# Nanobody mutations against 6-carboxy-5,6,7,8-tetrahydropterin synthase

A loop proline, with a leucine beside it, offers a nonpolar foothold on the target, bacterial 6-carboxy-5,6,7,8-tetrahydropterin synthase. The binder is a 121-residue nanobody, numbered sequentially rather than by an antibody scheme.

Target sequence: MYRINKEFHFSASHQLTHLPEDHQCARMHGHNYVVVVELAQRELNADGFVRDYHELKPLKTYIDDEFDHRHLNNVLNVVSTAENLARHFFDWCAARWPETAAVKVSETPKTWAEYRPRPLEYPKYLAPRYRAKAR

Starting nanobody: QVQLQESGGGLVQAGGSLRLSCAASRSISIFNFMNWYRQPPGMQRELVATIAGFGETDYADSVKGRFTISRDRARNTVYLQMNSLKPEDTGVYYCNALRLAPTGFGLYEYWGQGTQVTVSS

The predicted pose of the binder on its target:
């Protein structure tokens, strides 16, 4: 199994309003986020890649346009925990690159949240929410 | 549009082997998952094996170590190698493919018509 990773960065503010008011994260604050996308494949393409790193540029554009220097409460429909960000970026990447195996999100240099679905389980989480149309 | 066609079913004695194929009318590289299901006589359809677009595989406990899912991207085909077959493996085997919608909302699901596998004792 071949695996590749690419790092993306953004800075954003957020507020976890579902937490008690005396919790530090319940107040508005910011982070320098790191997003790491893992792509995996058993076989390399004709050029010897899982996928050319250059093809991941749309994710950089998405992050730069919609996340960087934003207030995440205005960007997301879910609470902006690192876990929910990891799932969000996973779903975004998987819709574009079926080789997407995991996404990690860091809010600090010492902490990481990862979303890495099991193949048997991931379709179950999608089926009720994403069966809007058959093509 | 996507069409899936299974082949390779048939009658086989217990302990035997079969290889099922699922040919897709489009590149299988677009699918987030390709799956094999089976429907035993008088029972509900059950997931047997899955292969993710990221190359990882998973299996139902009842077939682990006996069945192997694989794909050939050049031939747009997914395979199920079934070894050490048992009478309880009898049923209609279906190919299934899942694709996340490019908009980020929705899931497209595609099914084949099925191929009969019969394992005699």
């Amino acid at each position: 199994m071949y695996r590749i990773n690419k790092e993306f960065h953004f800075s954003a503010s957020h507020q976890l309003t579902h937490l008690p008011e005396d919790h530090q994260c319940a107040r508005m604050h910011g982070h320098n986020y790191v997003v790491v996308v893992e792509l995996a494949q058993r076989e390399l393409n004709a050029d010897g890649f899982v996928r050319d790193y250059h093809e991941l540029k749309p994710l950089k554009t998405y992050i730069d346009d919609e996340f960087d220097h934003r207030h995440l409460n205005n960007v997301l429909n879910v609470v902006s925990t690192a876990e929910n960000l990891a799932r969000h970026f996973f779903d975004w990447c998987a819709a574009r690159w079926p080789e997407t195996a995991a996404v990690k999100v860091s809010e600090t240099p010492k902490t990481w949240a990862e979303y890495r679905p099991r193949p048997l389980e991931y379709p179950k989480y999608l089926a009720p929410r994403y069966r809007a149309k058959a093509r | 549009q996507v069409q899936l066609q299974e082949s390779g079913g048939g009658l086989v004695q217990a302990g035997g082997s079969l290889r099922l194929s699922c040919a897709a009318s489009r590149s299988i590289s677009i699918f987030n998952f390709m799956n094999w299901y089976r429907q035993p006589p008088g029972m509900q359809r059950e997931l047997v094996a899955t292969i993710a677009g990221f190359g990882e595989t998973d299996y139902a406990d009842s077939v682990k170590g006996r069945f192997t899912i694989s794909r050939d991207r050049a031939r747009n085909t997914v395979y199920l190698q079934m070894n050490s077959l048992k009478p309880e493996d009898t049923g209609v085997y279906y190919c299934n493919a899942l694709r996340l919608a490019p908009t980020g909302f929705g899931l497209y699901e595609y099914w084949g018509q099925g191929t009969q596998v019969t394992v005699s004792s």

Every structure and binding verdict here is computed, with no experiment behind it. Each mutant is made from the current lead, initially the starting nanobody, and all mutations are in the binder.

## 1. F54Y

Problem: Phe54 in CDR2 lies against target Ala40, Glu99, Thr100, Ala101 and Pro119, with a backbone hydrogen bond to Pro98. Is F54Y a good or bad idea?

Solution: Neither, really; predicted binding holds steady and the lead stays. Tyrosine keeps those contacts and hydrogen-bonds to the backbone of target Pro117, perhaps only repaying the cost of taking its hydroxyl out of water.

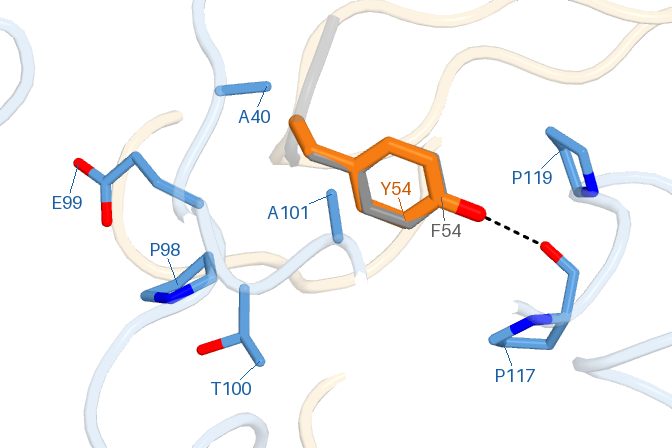
F54Y, old side chain gray and new orange, with target residues including Pro98, Pro117 and Pro119 in blue. Dashes in these pictures mark polar contacts in a single prediction; the text follows the consensus of the predictions, so the two can differ.

## 2. G55T

Problem: The backbone of CDR2's Gly55 hydrogen-bonds to target Arg42. How would G55T change engagement?

Solution: Predicted engagement weakens sharply, and no reliable pose emerges. The loop may need glycine's small size or its unusual backbone angles.

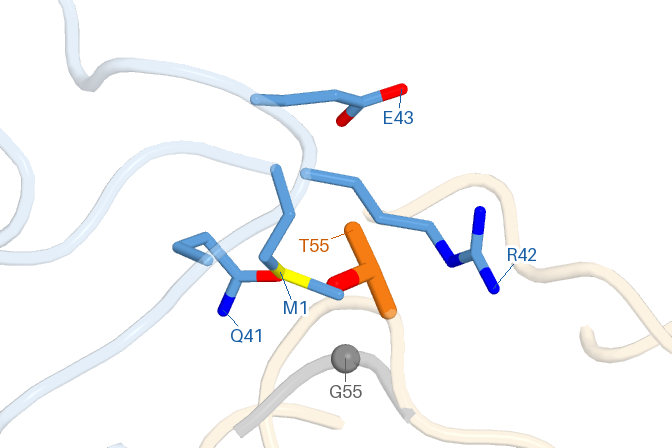
G55T laid onto the lead's pose, near target Gln41, Arg42 and Glu43.

## 3. S29Y/F54Y/G106L/L107G

Problem: Binder Ser29 grazes target Pro98, Phe54 sits by target Pro119, and CDR3's Gly106 and Leu107 respectively brush and press against target Tyr130. Does S29Y/F54Y/G106L/L107G hold the target more firmly?

Solution: No, about as firmly in the model, so it is not kept. Tyr29 reaches target Gln41 and Tyr54 bonds to target Pro117, but Leu106 and Gly107 make only glancing contact, and binder Glu109 loses its salt bridge to target Arg131. Gains and losses may cancel.

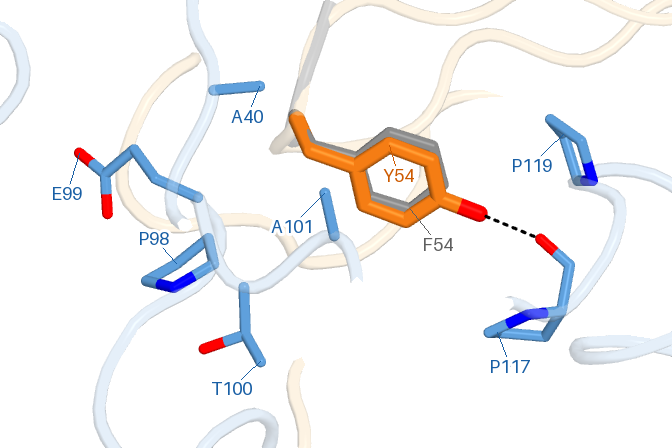
F54Y among target Ala40, Pro117 and Pro119.

## 4. G106S

Problem: Binder Gly106 only skims target Tyr130. Would ordering G106S give me a better binder?

Solution: No, a predicted equivalent, so glycine stays. Serine touches and hydrogen-bonds to target Lys133. Binder Asp58 gains a salt bridge to target Arg118 while Glu109 loses its own, plausibly an even trade.

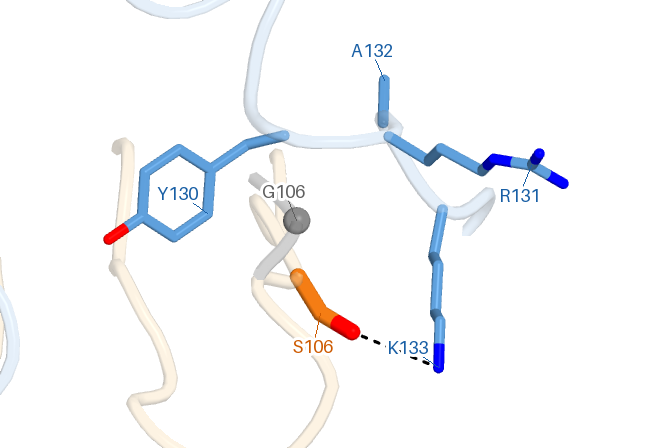
G106S beside target Tyr130 and Lys133.

## 5. N32G

Problem: Asn32 in CDR1 hydrogen-bonds to the backbone of target Ala94. N32G: good idea or bad?

Solution: Bad idea; predicted binding drops steeply, leaving no trustworthy pose. The lost amide probably anchors CDR1 to the target helix, and glycine may also loosen the loop.

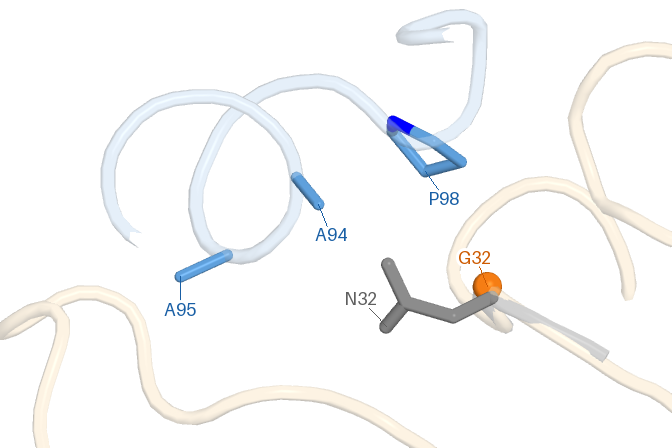
N32G near target Ala94, Ala95 and Pro98.

## 6. F31D/F33Y/R99L/P102F

Problem: Binder Phe33 rests on target Pro119, Tyr122 and Pro123. Phe31 grazes target Pro98, Pro102 grazes target Ala95 and Arg96, and Arg99 has no steady partner. How would F31D/F33Y/R99L/P102F affect engagement?

Solution: Modelled engagement is far weaker, and the nanobody cannot be placed with confidence. Added polarity beside nonpolar prolines may hurt, though no mutation is isolated.

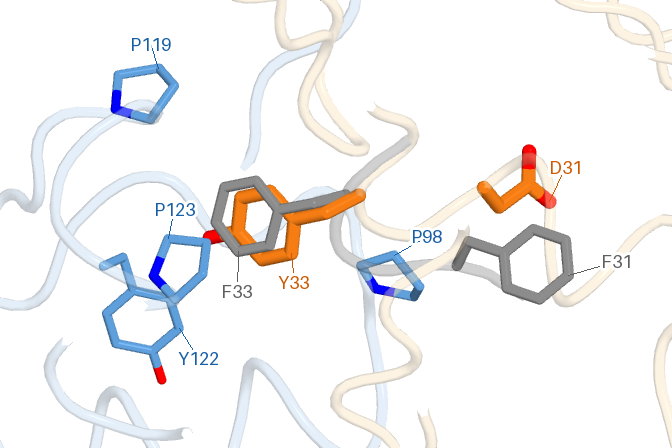
F33Y and F31D laid onto the lead's pose, near target Pro98, Tyr122 and Pro123.

## 7. G106A

Problem: Given binder Gly106's faint contact with target Tyr130, I'm curious: does G106A bind more firmly?

Solution: No, it is predicted to bind less firmly. The pose shifts, yet alanine still just brushes Tyr130. The contacts do not explain the loss.

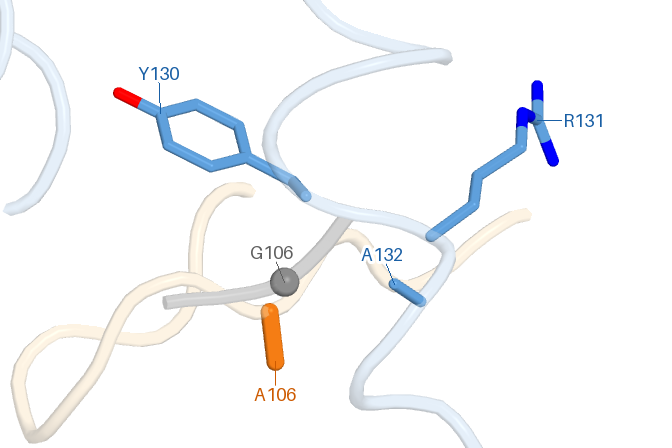
G106A beside target Tyr130, Arg131 and Ala132.

## 8. G106Q

Problem: Would ordering G106Q, replacing that same glycine near target Tyr130, give me a better binder?

Solution: No, the prediction is an equivalent one, and the lead stands. Glutamine also merely skims Tyr130. Since it and serine are tolerated, bulk is unlikely to explain alanine's result.

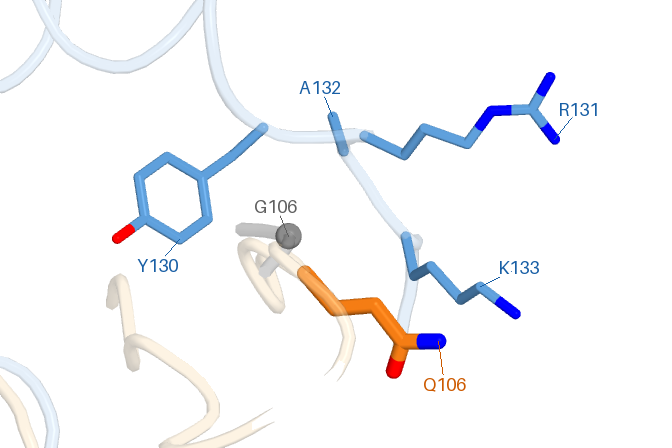
G106Q near target Tyr130 and Lys133.

## 9. F54N/R99Q/L107V/Y108N

Problem: Binder Phe54 nestles among target Ala40, Pro98 to Ala101, and Pro119. In CDR3, Leu107 leans on target Tyr130, while Arg99 and Tyr108 lack steady contacts. Is F54N/R99Q/L107V/Y108N a good or bad idea?

Solution: Good idea; predicted affinity rises, and this becomes the current lead. In a shifted pose, Asn54 makes a backbone-to-backbone hydrogen bond with target Arg42 and still touches Glu99 and Pro119. Val107 grazes target Tyr125, while Gln99 and Asn108 stay unengaged.

Binder Phe33 gains target Leu120, and Glu56 gains target Met1 and Pro119, as framework Leu47 and Thr50 lose their packing. A smaller residue 54 may let CDR2 reseat, but the credit belongs to the four mutations together.

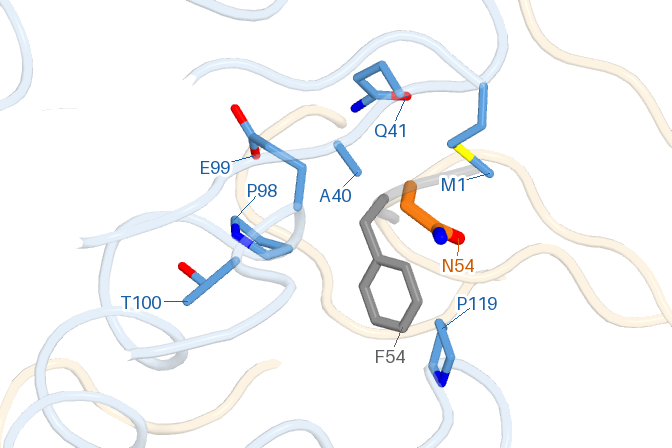
F54N among target Met1, Glu99 and Pro119.

## 10. I30F/F31L/F33P/G55T

Problem: Binder Phe33 now contacts target Leu120, Tyr122 and Leu126. Ile30 and Phe31 skim target Pro98, and Gly55 skims target Gln41 and Arg42. How would I30F/F31L/F33P/G55T change engagement?

Solution: Computed engagement weakens greatly, with no dependable pose. G55T, already damaging alone, is a likely contributor, and proline could distort CDR1.

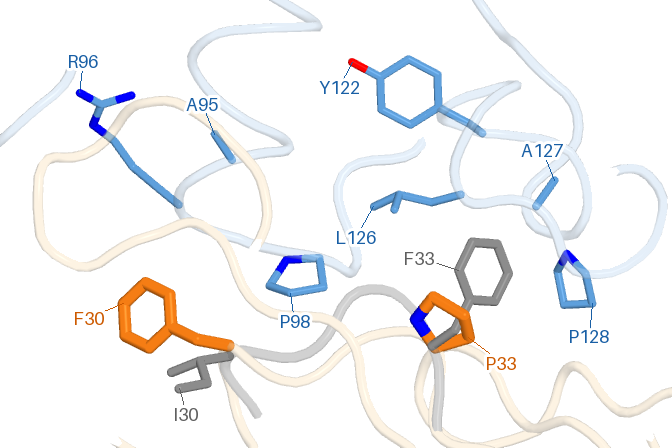
F33P and I30F laid onto the lead's pose, near target Pro98, Tyr122 and Leu126.

## 11. I30P/F33V/N54D/G104K

Problem: Binder Ile30 and Phe33 sit as just described, Asn54 meets target Arg42, Glu99 and Pro119, and Gly104 has no lasting contact. Does I30P/F33V/N54D/G104K grip more firmly than the current lead?

Solution: No, far less firmly by prediction. The pose moves and Val33 rests on target Pro123, while Pro30 and Lys104 add no contacts. Asp54 keeps the backbone bond but leaves target Glu99, suggesting charge repulsion, although the other mutations may contribute.

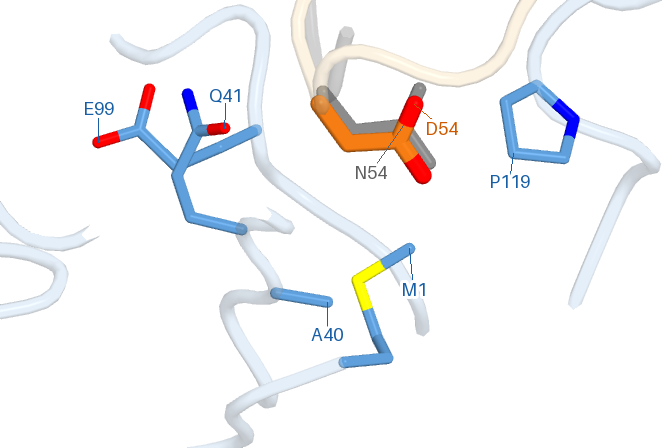
N54D near target Gln41, Glu99 and Pro119.

## 12. F33I

Problem: Binder Phe33 lies against target Leu120, Tyr122 and Leu126. Would ordering F33I give me a better binder?

Solution: Yes, a better predicted binder, which becomes the current lead. Ile33 sits on target Leu120 and Pro123. As the pose adjusts, binder Thr50 and Ala52 gain Leu120, and Ala52 also gains target Pro119, while binder Glu56 and Asp58 lose packing there. The compact hydrophobic side chain probably lets its neighbours settle against this loop.

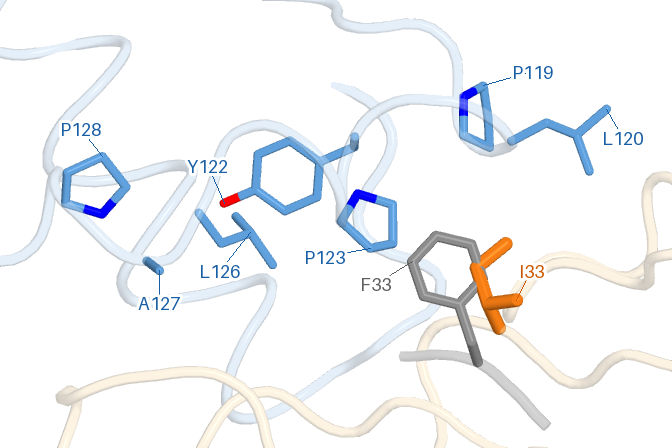
F33I among target Leu120, Tyr122, Pro123 and Leu126.

## 13. F31L/G53N/D58S/T103V

Problem: Binder Gly53 hydrogen-bonds through its backbone to target Gln41. Phe31 brushes target Pro98, Asp58 brushes target Leu120, and Thr103 has no steady partner. F31L/G53N/D58S/T103V: good idea or bad?

Solution: Bad idea; predicted binding falls a long way. Asn53 keeps the bond and reaches target Pro98, the other mutated positions change little, and binder Asn54 loses target Glu99. A side chain at 53 may displace CDR2, but the contacts hardly explain so large a drop.

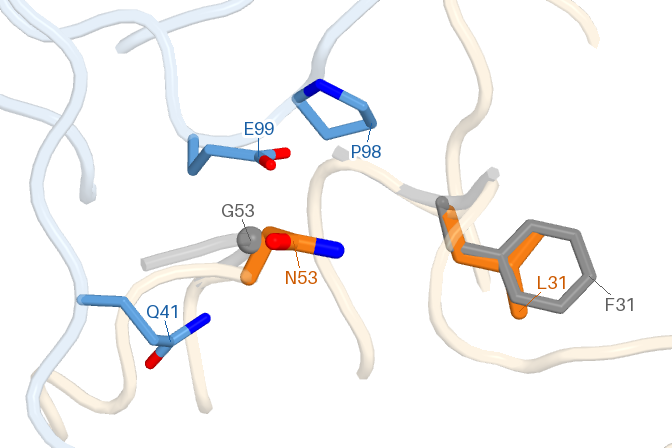
G53N and F31L beside target Gln41, Pro98 and Glu99.

## 14. N32Q/G53Q/N54S/G55Q

Problem: Binder Asn32, Gly53 and Asn54 hydrogen-bond to target Ala94, Gln41 and Arg42 respectively, and Gly55 grazes the latter pair. How would N32Q/G53Q/N54S/G55Q alter engagement?

Solution: Engagement is predicted to be much weaker, and no convincing pose appears. Lengthening the CDR1 amide while replacing both glycines probably spoils the hydrogen-bond geometry.

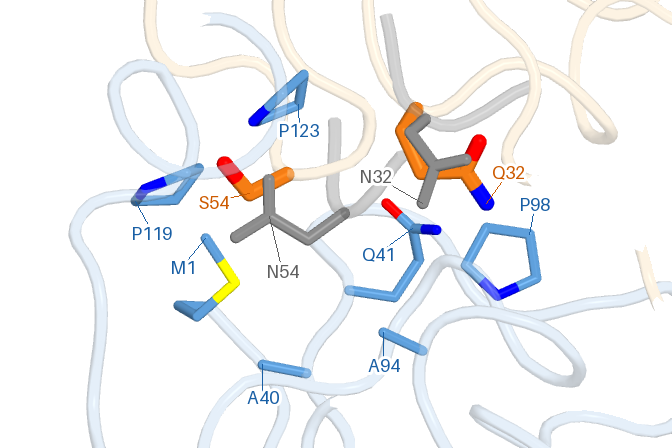
N54S and N32Q near target Gln41, Ala94 and Pro119.

## 15. A52L/G53D/N54W/V107L

Problem: Binder Ala52 fits against target Pro119 and Leu120, Gly53 and Asn54 bond to target Gln41 and Arg42, and Val107 now rests on target Leu126. Does A52L/G53D/N54W/V107L leave the target more firmly bound?

Solution: No, far less firmly in the model, which finds no credible placement. Three enlarged neighbours probably overcrowd CDR2, though their effects cannot be separated.

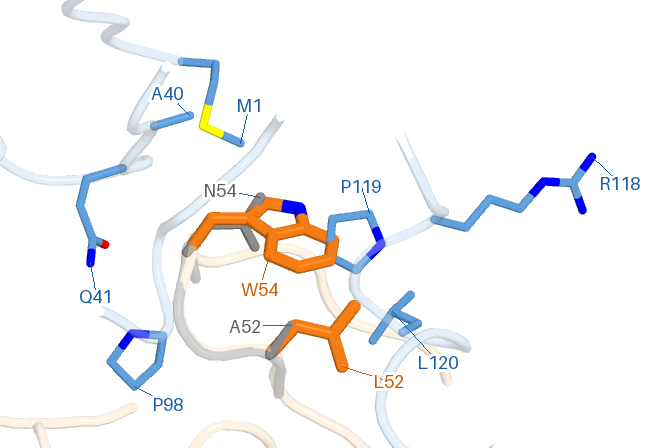
N54W and A52L laid onto the lead's pose, near target Gln41, Pro119 and Leu120.

## 16. N108Y

Problem: Binder Asn108 makes no steady target contact. Would ordering N108Y, restoring the original tyrosine, give me a better binder?

Solution: No, an equivalent one is expected, so asparagine stays. Binder Glu56 picks up target Leu120, but Tyr108 remains unengaged, suggesting that this position matters little.

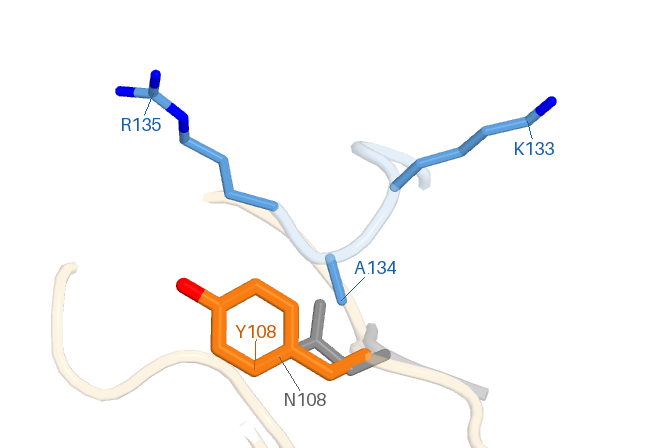
N108Y with target Lys133, Ala134 and Arg135.

## What does this target want?

The best design is mutant 12, carrying F33I/F54N/R99Q/L107V/Y108N. It is predicted to bind far better than the start, with moderate confidence in the modelled interface.

Final nanobody: QVQLQESGGGLVQAGGSLRLSCAASRSISIFNIMNWYRQPPGMQRELVATIAGNGETDYADSVKGRFTISRDRARNTVYLQMNSLKPEDTGVYYCNALQLAPTGFGVNEYWGQGTQVTVSS

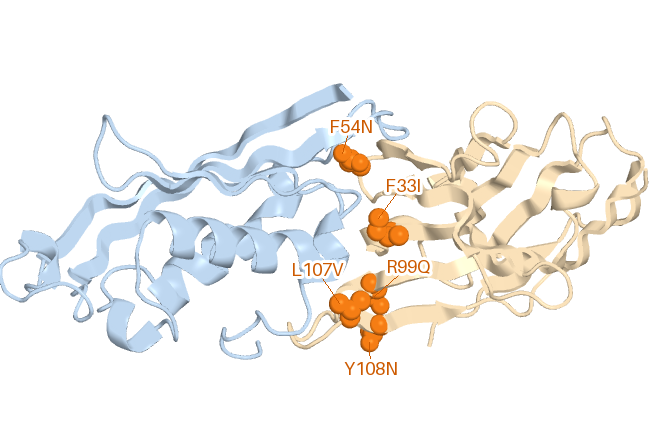
The final complex, target pale blue and binder pale orange, with side chains that differ from the start as orange spheres.

The predictions favor compact packing around target Pro119, Leu120 and Pro123, supplied by binder Ile33, Thr50 and Ala52, with isoleucine preferred to phenylalanine at 33. In CDR3, hydrophobic Leu100 spans target Ala94, Ala95, Tyr122 and Leu126, and Val107 joins it on Leu126.

They also favor well-placed hydrogen bonds: binder Asn32 to target Ala94, Gly53 and Asn54 to target Gln41 and Arg42, and framework Arg71 and Arg73 to target Gln41 and Glu43. Position 54 accepts phenylalanine or tyrosine in the starting pose, and asparagine arrives as part of an improving set.

The predictions argue most directly against stripping Asn32 of its side chain or putting threonine in place of Gly55. Side chains at 53, aspartate at 54 and extra bulk across CDR2 also look unfavorable, though only tested in combination. The substitutions tried at 106 bring no predicted gain.